# Editing a nanobody against ribonuclease P protein

The target is the protein component of ribonuclease P from Gammaproteobacteria.

Target sequence: MPRAVSASPRKPFGFPRDHRLLKPDEFRAVFRTGQRVHNRHWMLVVAPGVTGSPARLGLAVSKKCAKRAVDRNRIKRVTRDWFRHAGLQGVDIVVTGKRGVADLSKPELRDSLKRLQRRLGSS

Starting nanobody, numbered sequentially along the chain: QVQLVESGGGLVQAEGSLRLSCLVSGDISVGFEEGWYRQAPGKQREFVARILSDGSIDYADSVRGRFTISKDNSKKTLYLQMGSLQPEDTAVYYCRLYSLRDYWGQGTQVTVSS

Structure prediction before any mutation:
Amino acid sequence: MPRAVSASPRKPFGFPRDHRLLKPDEFRAVFRTGQRVHNRHWMLVVAPGVTGSPARLGLAVSKKCAKRAVDRNRIKRVTRDWFRHAGLQGVDIVVTGKRGVADLSKPELRDSLKRLQRRLGSS
Amino acid sequence: QVQLVESGGGLVQAEGSLRLSCLVSGDISVGFEEGWYRQAPGKQREFVARILSDGSIDYADSVRGRFTISKDNSKKTLYLQMGSLQPEDTAVYYCRLYSLRDYWGQGTQVTVSS
Repeated sequence: MPRAVSASPRKPFGFPRDHRLLKPDEFRAVFRTGQRVHNRHWMLVVAPGVTGSPARLGLAVSKKCAKRAVDRNRIKRVTRDWFRHAGLQGVDIVVTGKRGVADLSKPELRDSLKRLQRRLGSS
Repeated sequence: QVQLVESGGGLVQAEGSLRLSCLVSGDISVGFEEGWYRQAPGKQREFVARILSDGSIDYADSVRGRFTISKDNSKKTLYLQMGSLQPEDTAVYYCRLYSLRDYWGQGTQVTVSS
């Protein structure tokens, strides 16, 4: 199997703009073409991106999902941390919370998202 | 974890046939493409055939009409039926699954003698 000869790029431990879905059209495209995987608290919508390119994350955490800003920020932080370590490549993924997600603590959110990740076919 | 294991390669005479299999192990709930690619010595890997998530099938022009891709979801197996084989079809054939990552098998050698 031929592999890219270039060294793996050094990635920041952040959430840079080129790893984000920002525009409404980008979100709409993922929702239109993506495949949905959910559990009780999370929905992931996964669409093809550019093969060989970094994955991109869209956060769809609205006031409908969590009324208080502190809850939305907790949910977004857990999702960004998960995404940074999820090992996704060449996909666009939108993450949103379902009813009751705002009631979960940070560890509970993390555990629920990890369980959902296992159903996506990665360890 | 996801693994792809190809089988069915070998040595065959020109105009002969082979059937390649790719067993997909592991759980996959998201998939965009299942396909076959090949690489001859000293050449770049090239597309052969693929099944897309909507069920549509693409073939490279060089194999259209001679090769048939299919899958059996109950056996988690992707197939490539290769007919009318020619020496230029000699290559290592790779199974590909485009999902959350690009998964590739280790390849199976197909050698077509004249």

The structures and all effects on binding come from a prediction model, so they are plausible estimates rather than measurements.

Design 1. I28S, in CDR1, ranks lower than the starting nanobody, which remains the baseline. The isoleucine only grazes target G121, yet with serine the model finds no reliable pose. So faint a contact hardly explains the loss; perhaps the hydrophobic side chain helps shape the loop.

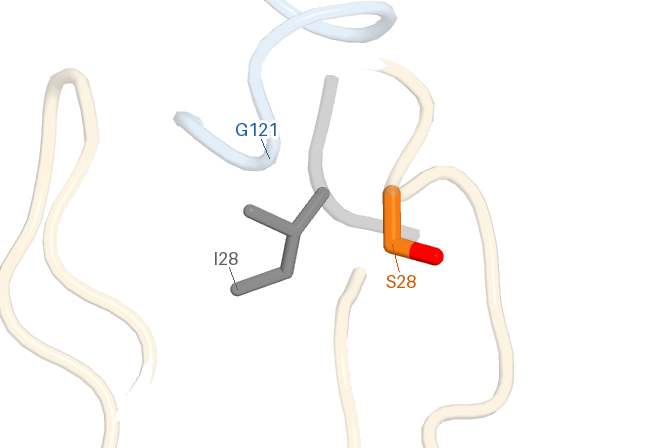
I28S near target G121, with the old side chain in gray, the new one in orange and target residues in blue. In every panel, a dashed line is a polar contact in that particular model; a bond that most other predictions lack is treated as absent in the text.

Design 2. D102V, in CDR3, is predicted to be helpful and becomes the baseline. The aspartate hardly reaches target T51, whereas valine packs against it, and the binder's Y98 now does too. A compact nonpolar group probably suits the threonine's methyl better than a carboxylate, which is costly to strip of water.

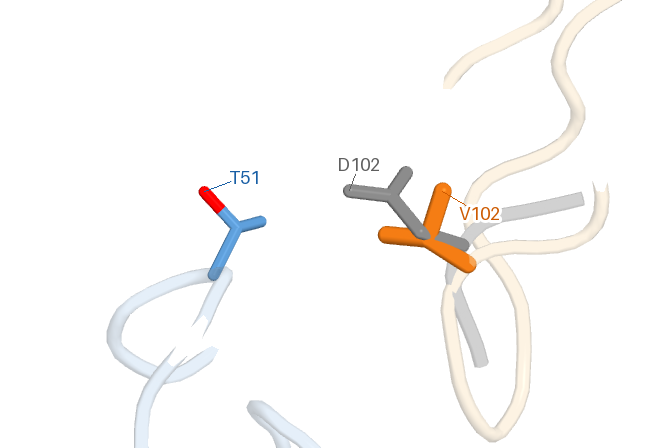
D102V beside target T51.

Design 3. S99T and Y103W, both in CDR3, together rank far lower and are dropped. In the baseline, S99 just brushes target V91 and L120, and Y103 brushes target G121. Both replacements add bulk, and the complex no longer settles into a trustworthy pose. This design alone cannot say which edit is responsible.

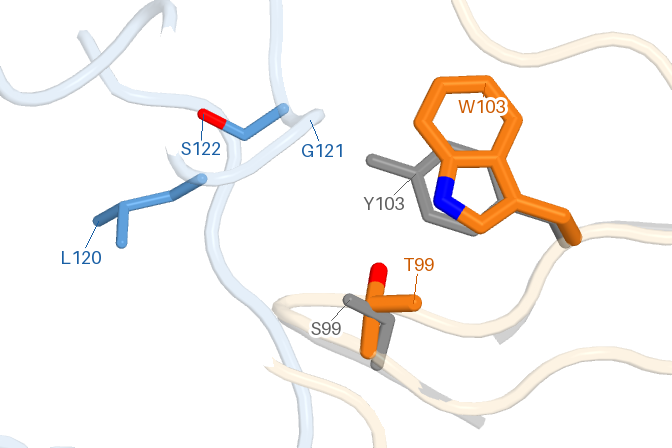
S99T and Y103W with target L120, G121 and S122.

Design 4. S99T alone makes the nanobody much less likely to bind, by the model, so the baseline stands. The serine's light touch on target V91 and L120 again gives way to an uncertain pose, showing that threonine is enough to upset this version of CDR3. It keeps the hydroxyl but adds a branching methyl, which the loop as it stands may not accommodate.

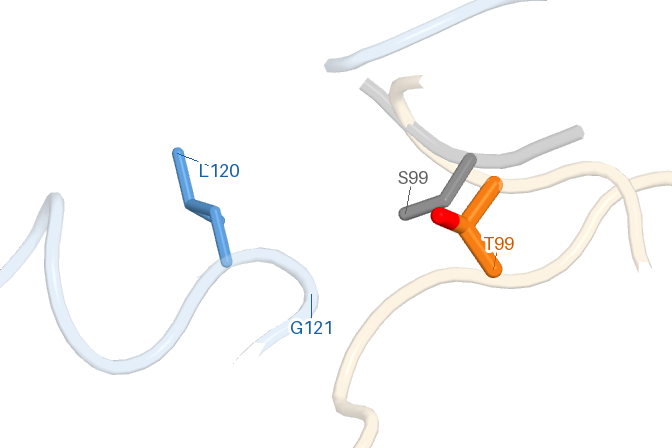
S99T next to target L120 and G121.

Design 5. R101L, in CDR3, is expected to reduce affinity sharply and is discarded. The arginine lies against target Q89, while the leucine variant cannot be placed with confidence. Arginine offers a long, flexible stem and a polar tip, which plausibly suit a glutamine in a loop better than a shorter, wholly nonpolar side chain.

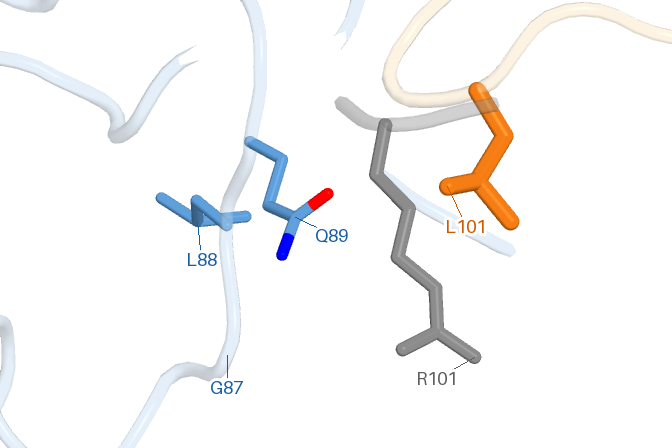
R101L by target G87, L88 and Q89.

Design 6. L100A, in CDR3, ranks higher and joins D102V in the baseline. Leucine packs against target L88 and L120 and makes a backbone-to-backbone hydrogen bond with target Q89. Alanine keeps that bond and the L120 contact but gives up L88, and a hydrogen bond from binder S29 to the backbone of target R119 is also lost. Those losses do not explain a gain, though a smaller side chain may let the loop seat with less strain.

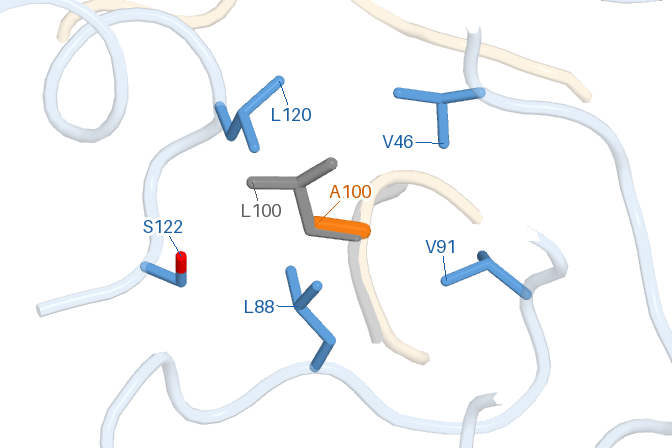
L100A among target V46, L88, V91, L120 and S122.

Design 7. Y98R, in CDR3, is predicted to be very harmful and is not kept. Tyrosine packs on target P48 and T51 and hydrogen-bonds to the backbone of target G49 and G90. Arginine preserves those bonds and the T51 packing, even adding a hydrogen bond to T51, but leaves P48. Elsewhere, binder A100 and R101 let go of target Q89, and binder F32 trades target Q35 for V91. New contacts from binder I28 and R101 to target G121 and S122, respectively, do not compensate. The ring against the proline may be what holds the loop in register.

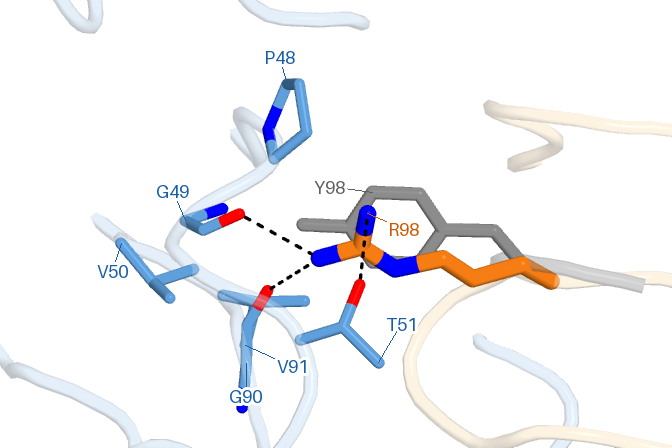
Y98R with target P48 through T51, G90 and V91.

Design 8. D27E, in CDR1, is predicted to be harmless but no improvement, and the baseline keeps its aspartate. Both acids rest against target R119, a reasonable neighbor for a negative charge. The glutamate variant adds a backbone-to-backbone hydrogen bond with target G121, which brings no evident benefit.

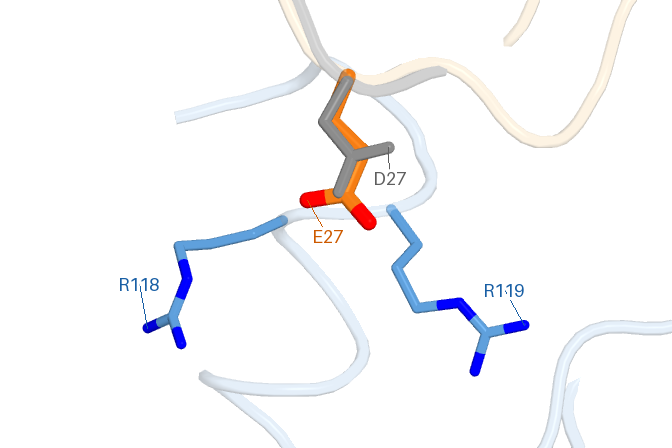
D27E near target R118 and R119.

Design 9. V102R, in CDR3, ranks far below the baseline and is set aside. Valine makes only light contact with target T51 in the current model, and arginine leaves the pose unresolved. Since valine also outranks aspartate, this spot seems to prefer a small, uncharged side chain to a charge of either sign.

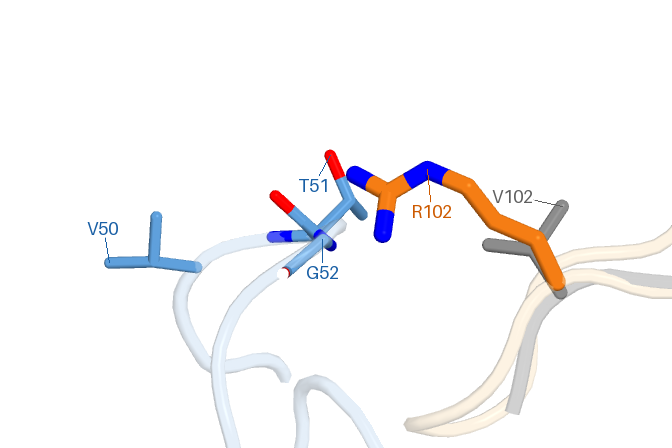
V102R laid onto the earlier design's pose, with target V50, T51 and G52.

Design 10. With Y103L, at the end of CDR3, the nanobody is less likely to bind, by the model, and tyrosine stays. The tyrosine hydrogen-bonds to the backbone of target G121, which leucine, lacking a polar group, merely skims. Binder S99 and A100 gain hydrogen bonds to the backbone of target L120, and binder I28 packs on G121, but binder D27 and V30 lose target R119 and Q35, respectively. The rearrangement apparently cannot make up for an aromatic side chain that donates a hydrogen bond.

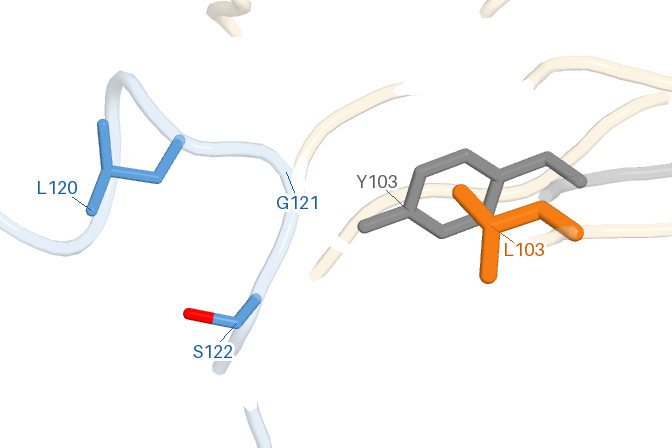
Y103L beside target L120, G121 and S122.

Design 11. F32W, in CDR1, is expected to lower affinity greatly, leaving the baseline unchanged. Phenylalanine sits against target Q35, V46, A47 and P48, a largely nonpolar patch on the strands. With tryptophan there is no dependable pose. The likeliest reading is that the phenyl ring already fills the space and an indole is too wide.

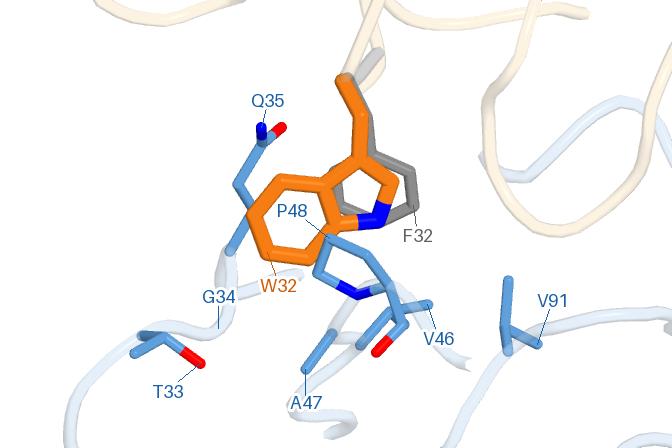
F32W laid onto the earlier design's pose, with target T33 through Q35, V46 through P48, and V91.

Design 12. V30N in CDR1 and S53L in CDR2 are together predicted to be strongly harmful, and neither is retained. V30 packs on target Q35 and V46, while S53 only grazes Q35; after the edits, the model is unsure where the nanobody sits. A polar amide against V46 could be unfavorable, as could a bulky leucine near Q35, but the effects cannot be separated.

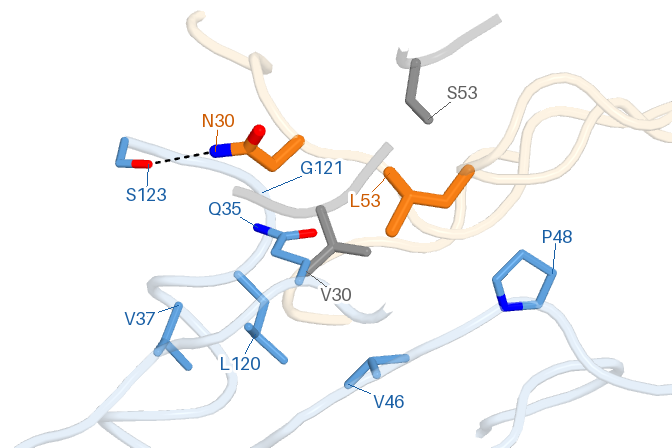
V30N and S53L with nearby target residues, including Q35, V37, V46 and P48.

Design 13. S29W in CDR1 with A100V in CDR3 ranks much lower, so the baseline holds. Tryptophan keeps the serine's packing and backbone hydrogen bond with target R119. Valine keeps the alanine's contacts with target Q89 and L120 and also reaches L88 and S122. Binder R101 picks up packing and a hydrogen bond at target G87, while binder D27 loses R119. The contacts give no clear reason for the drop. Crowding at position 100 would fit alanine's advantage over leucine, but the tryptophan could equally be responsible.

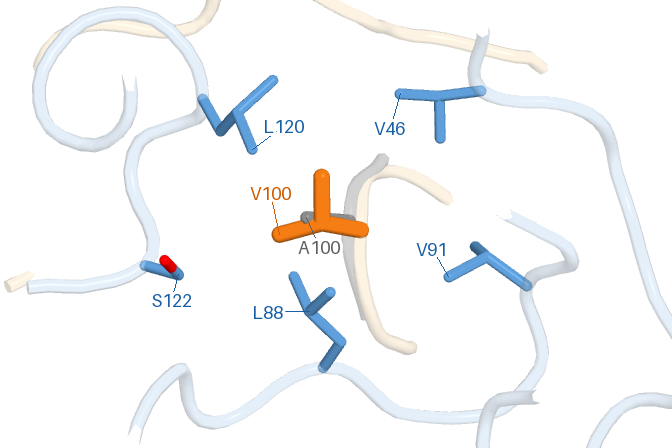
A100V among target V46, L88, V91, L120 and S122.

Design 14. Y98I, in CDR3, is expected to weaken binding severely and is not carried forward. Isoleucine has neither the flat ring that lies on target P48 and T51 nor the hydroxyl to bond with the backbone at target G49 and G90, and no convincing pose emerges. Taken with Y98R, this suggests the site needs aromatic packing and hydrogen bonding together.

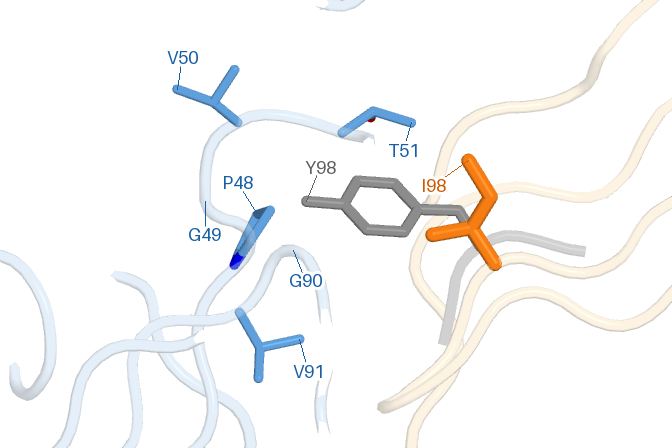
Y98I with target P48 through T51, G90 and V91.

Design 15. S99T and Y103W, now on a baseline carrying L100A, are expected to enhance affinity, and both are adopted. Where serine only brushed target V91 and L120, threonine packs on target G121 and hydrogen-bonds to its backbone. Tryptophan keeps the tyrosine's bond to that backbone and spreads over target G121, S122 and S123. Around them, binder V2 and A100 gain backbone hydrogen bonds with target S123 and L120, respectively, and binder I28 packs on G121; binder D27 and V30 lose target R119 and Q35. This differs from design 3 only by L100A, so alanine presumably gives the pair room to engage the target's tail. How the gain divides between the two edits is unknown.

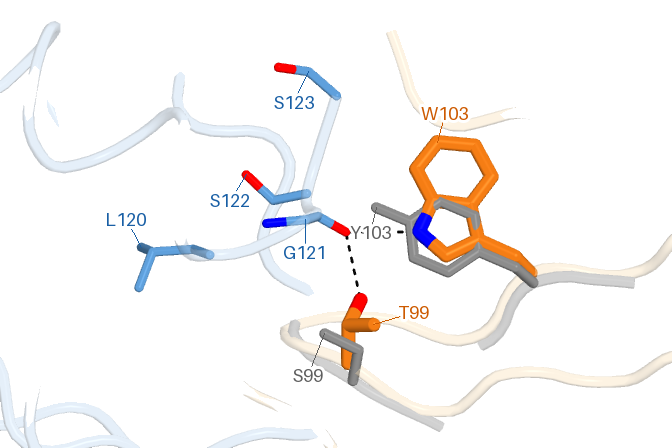
S99T and Y103W against target L120 through S123.

Design 16. I28S, in CDR1, ranks far below the new baseline and is left out. The isoleucine now packs on target G121, and serine once more leaves the pose in doubt. Since design 1 also suffers when that contact is faint, isoleucine may support the loop as well as cover the glycine.

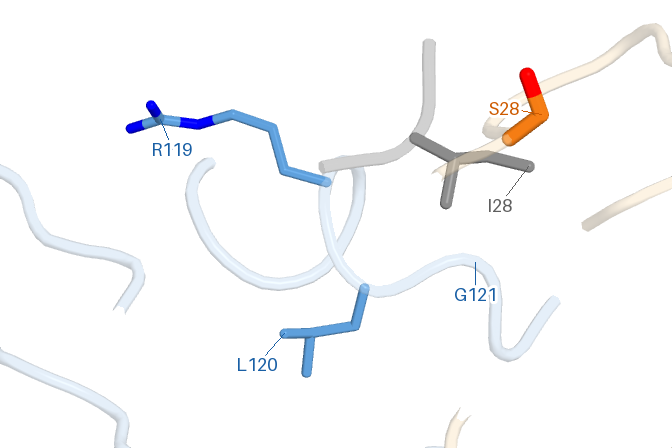
I28S laid onto the earlier design's pose, with target R119, L120 and G121.

Design 17. W103L, in CDR3, makes binding much less likely, by the model, so tryptophan stays. Leucine gives up the hydrogen bond to target G121 and the packing along G121 to S123, keeping only a glancing touch on the glycine. Binder V2 loses its bond to target S123, and binder T99 stops packing on G121, though it gains a bond to the backbone of target L120. The broad indole seems to hold the tail where its neighbors can reach it.

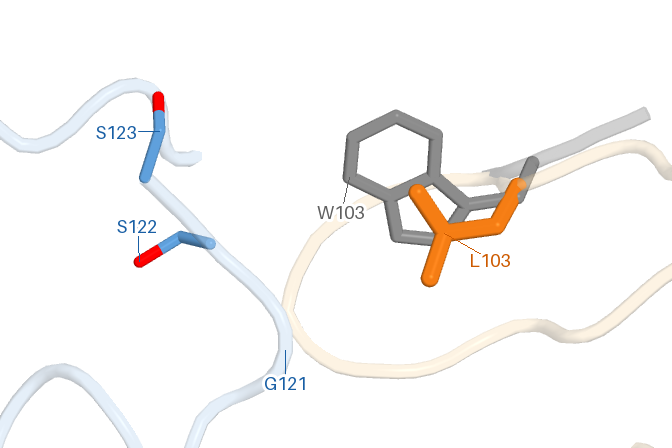
W103L beside target G121, S122 and S123.

Design 18. I28S in CDR1 combined with D54N in CDR2 is predicted to be highly harmful, and the baseline is kept. I28 packs on target G121, D54 has no persistent contact with the target, and the double variant has no well-defined pose. I28S does comparable damage alone, so all we learn about removing the charge at 54 is that it offers no rescue.

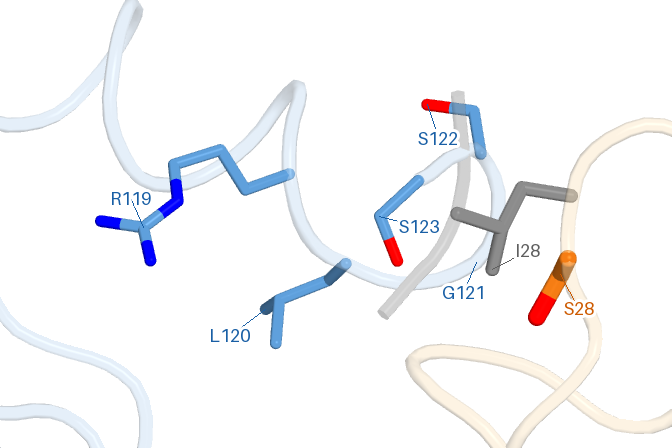
I28S with target R119 through S123.

Design 19. W103Q, in CDR3, ranks far lower and is not taken up. Tryptophan's hydrogen bond to target G121 and its packing through S123 vanish: glutamine makes no lasting contact, and the nanobody adopts a different pose. An amide can donate a hydrogen bond, so the large, rigid ring is probably needed too.

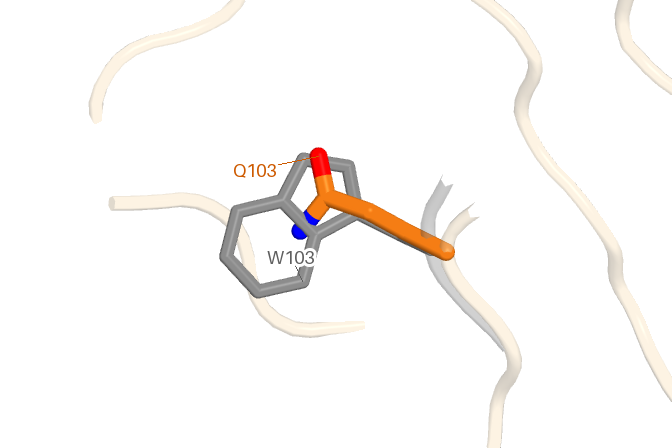
W103Q with the old binder laid onto the new pose, where no target residue is close enough to be drawn.

The best overall is design 15, carrying S99T, L100A, D102V and Y103W. It ranks far above the starting nanobody, and its interface is predicted with confidence.

Final sequence: QVQLVESGGGLVQAEGSLRLSCLVSGDISVGFEEGWYRQAPGKQREFVARILSDGSIDYADSVRGRFTISKDNSKKTLYLQMGSLQPEDTAVYYCRLYTARVWWGQGTQVTVSS

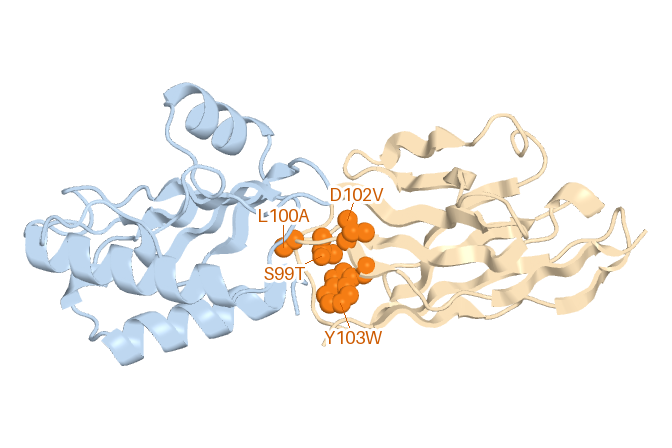
The whole final complex, with the target in pale blue, the binder in pale orange and the side chains that differ from the start as orange spheres.

The predictions favor a binder that covers the nonpolar patch around target V46 and P48 while hydrogen-bonding to the backbone at target G49, Q89, G90 and the tail from R119 to S123. Aromatic residues appear to anchor it: binder F32 on the strands, Y98 bridging the target's G49 and G90 loops, and W103 along the tail. Around them, the model prefers a hydrophobic isoleucine at binder position 28, a long polar arginine at 101 against target Q89, and a compact valine at 102 against target T51. Binder V30 also packs on the patch, though it is never edited alone. Alanine is favored at 100, and threonine at 99 appears in an improved design only alongside A100 and W103. Either acid serves at 27.

The predictions argue against enlarging binder F32, shrinking I28 to serine, putting leucine at 101, placing a charge at 102, or removing the ring at 98 or 103. Extra contacts do not reliably raise the ranking, and an edit that is disfavored beside a bulky neighbor can be worth revisiting once that neighbor is smaller.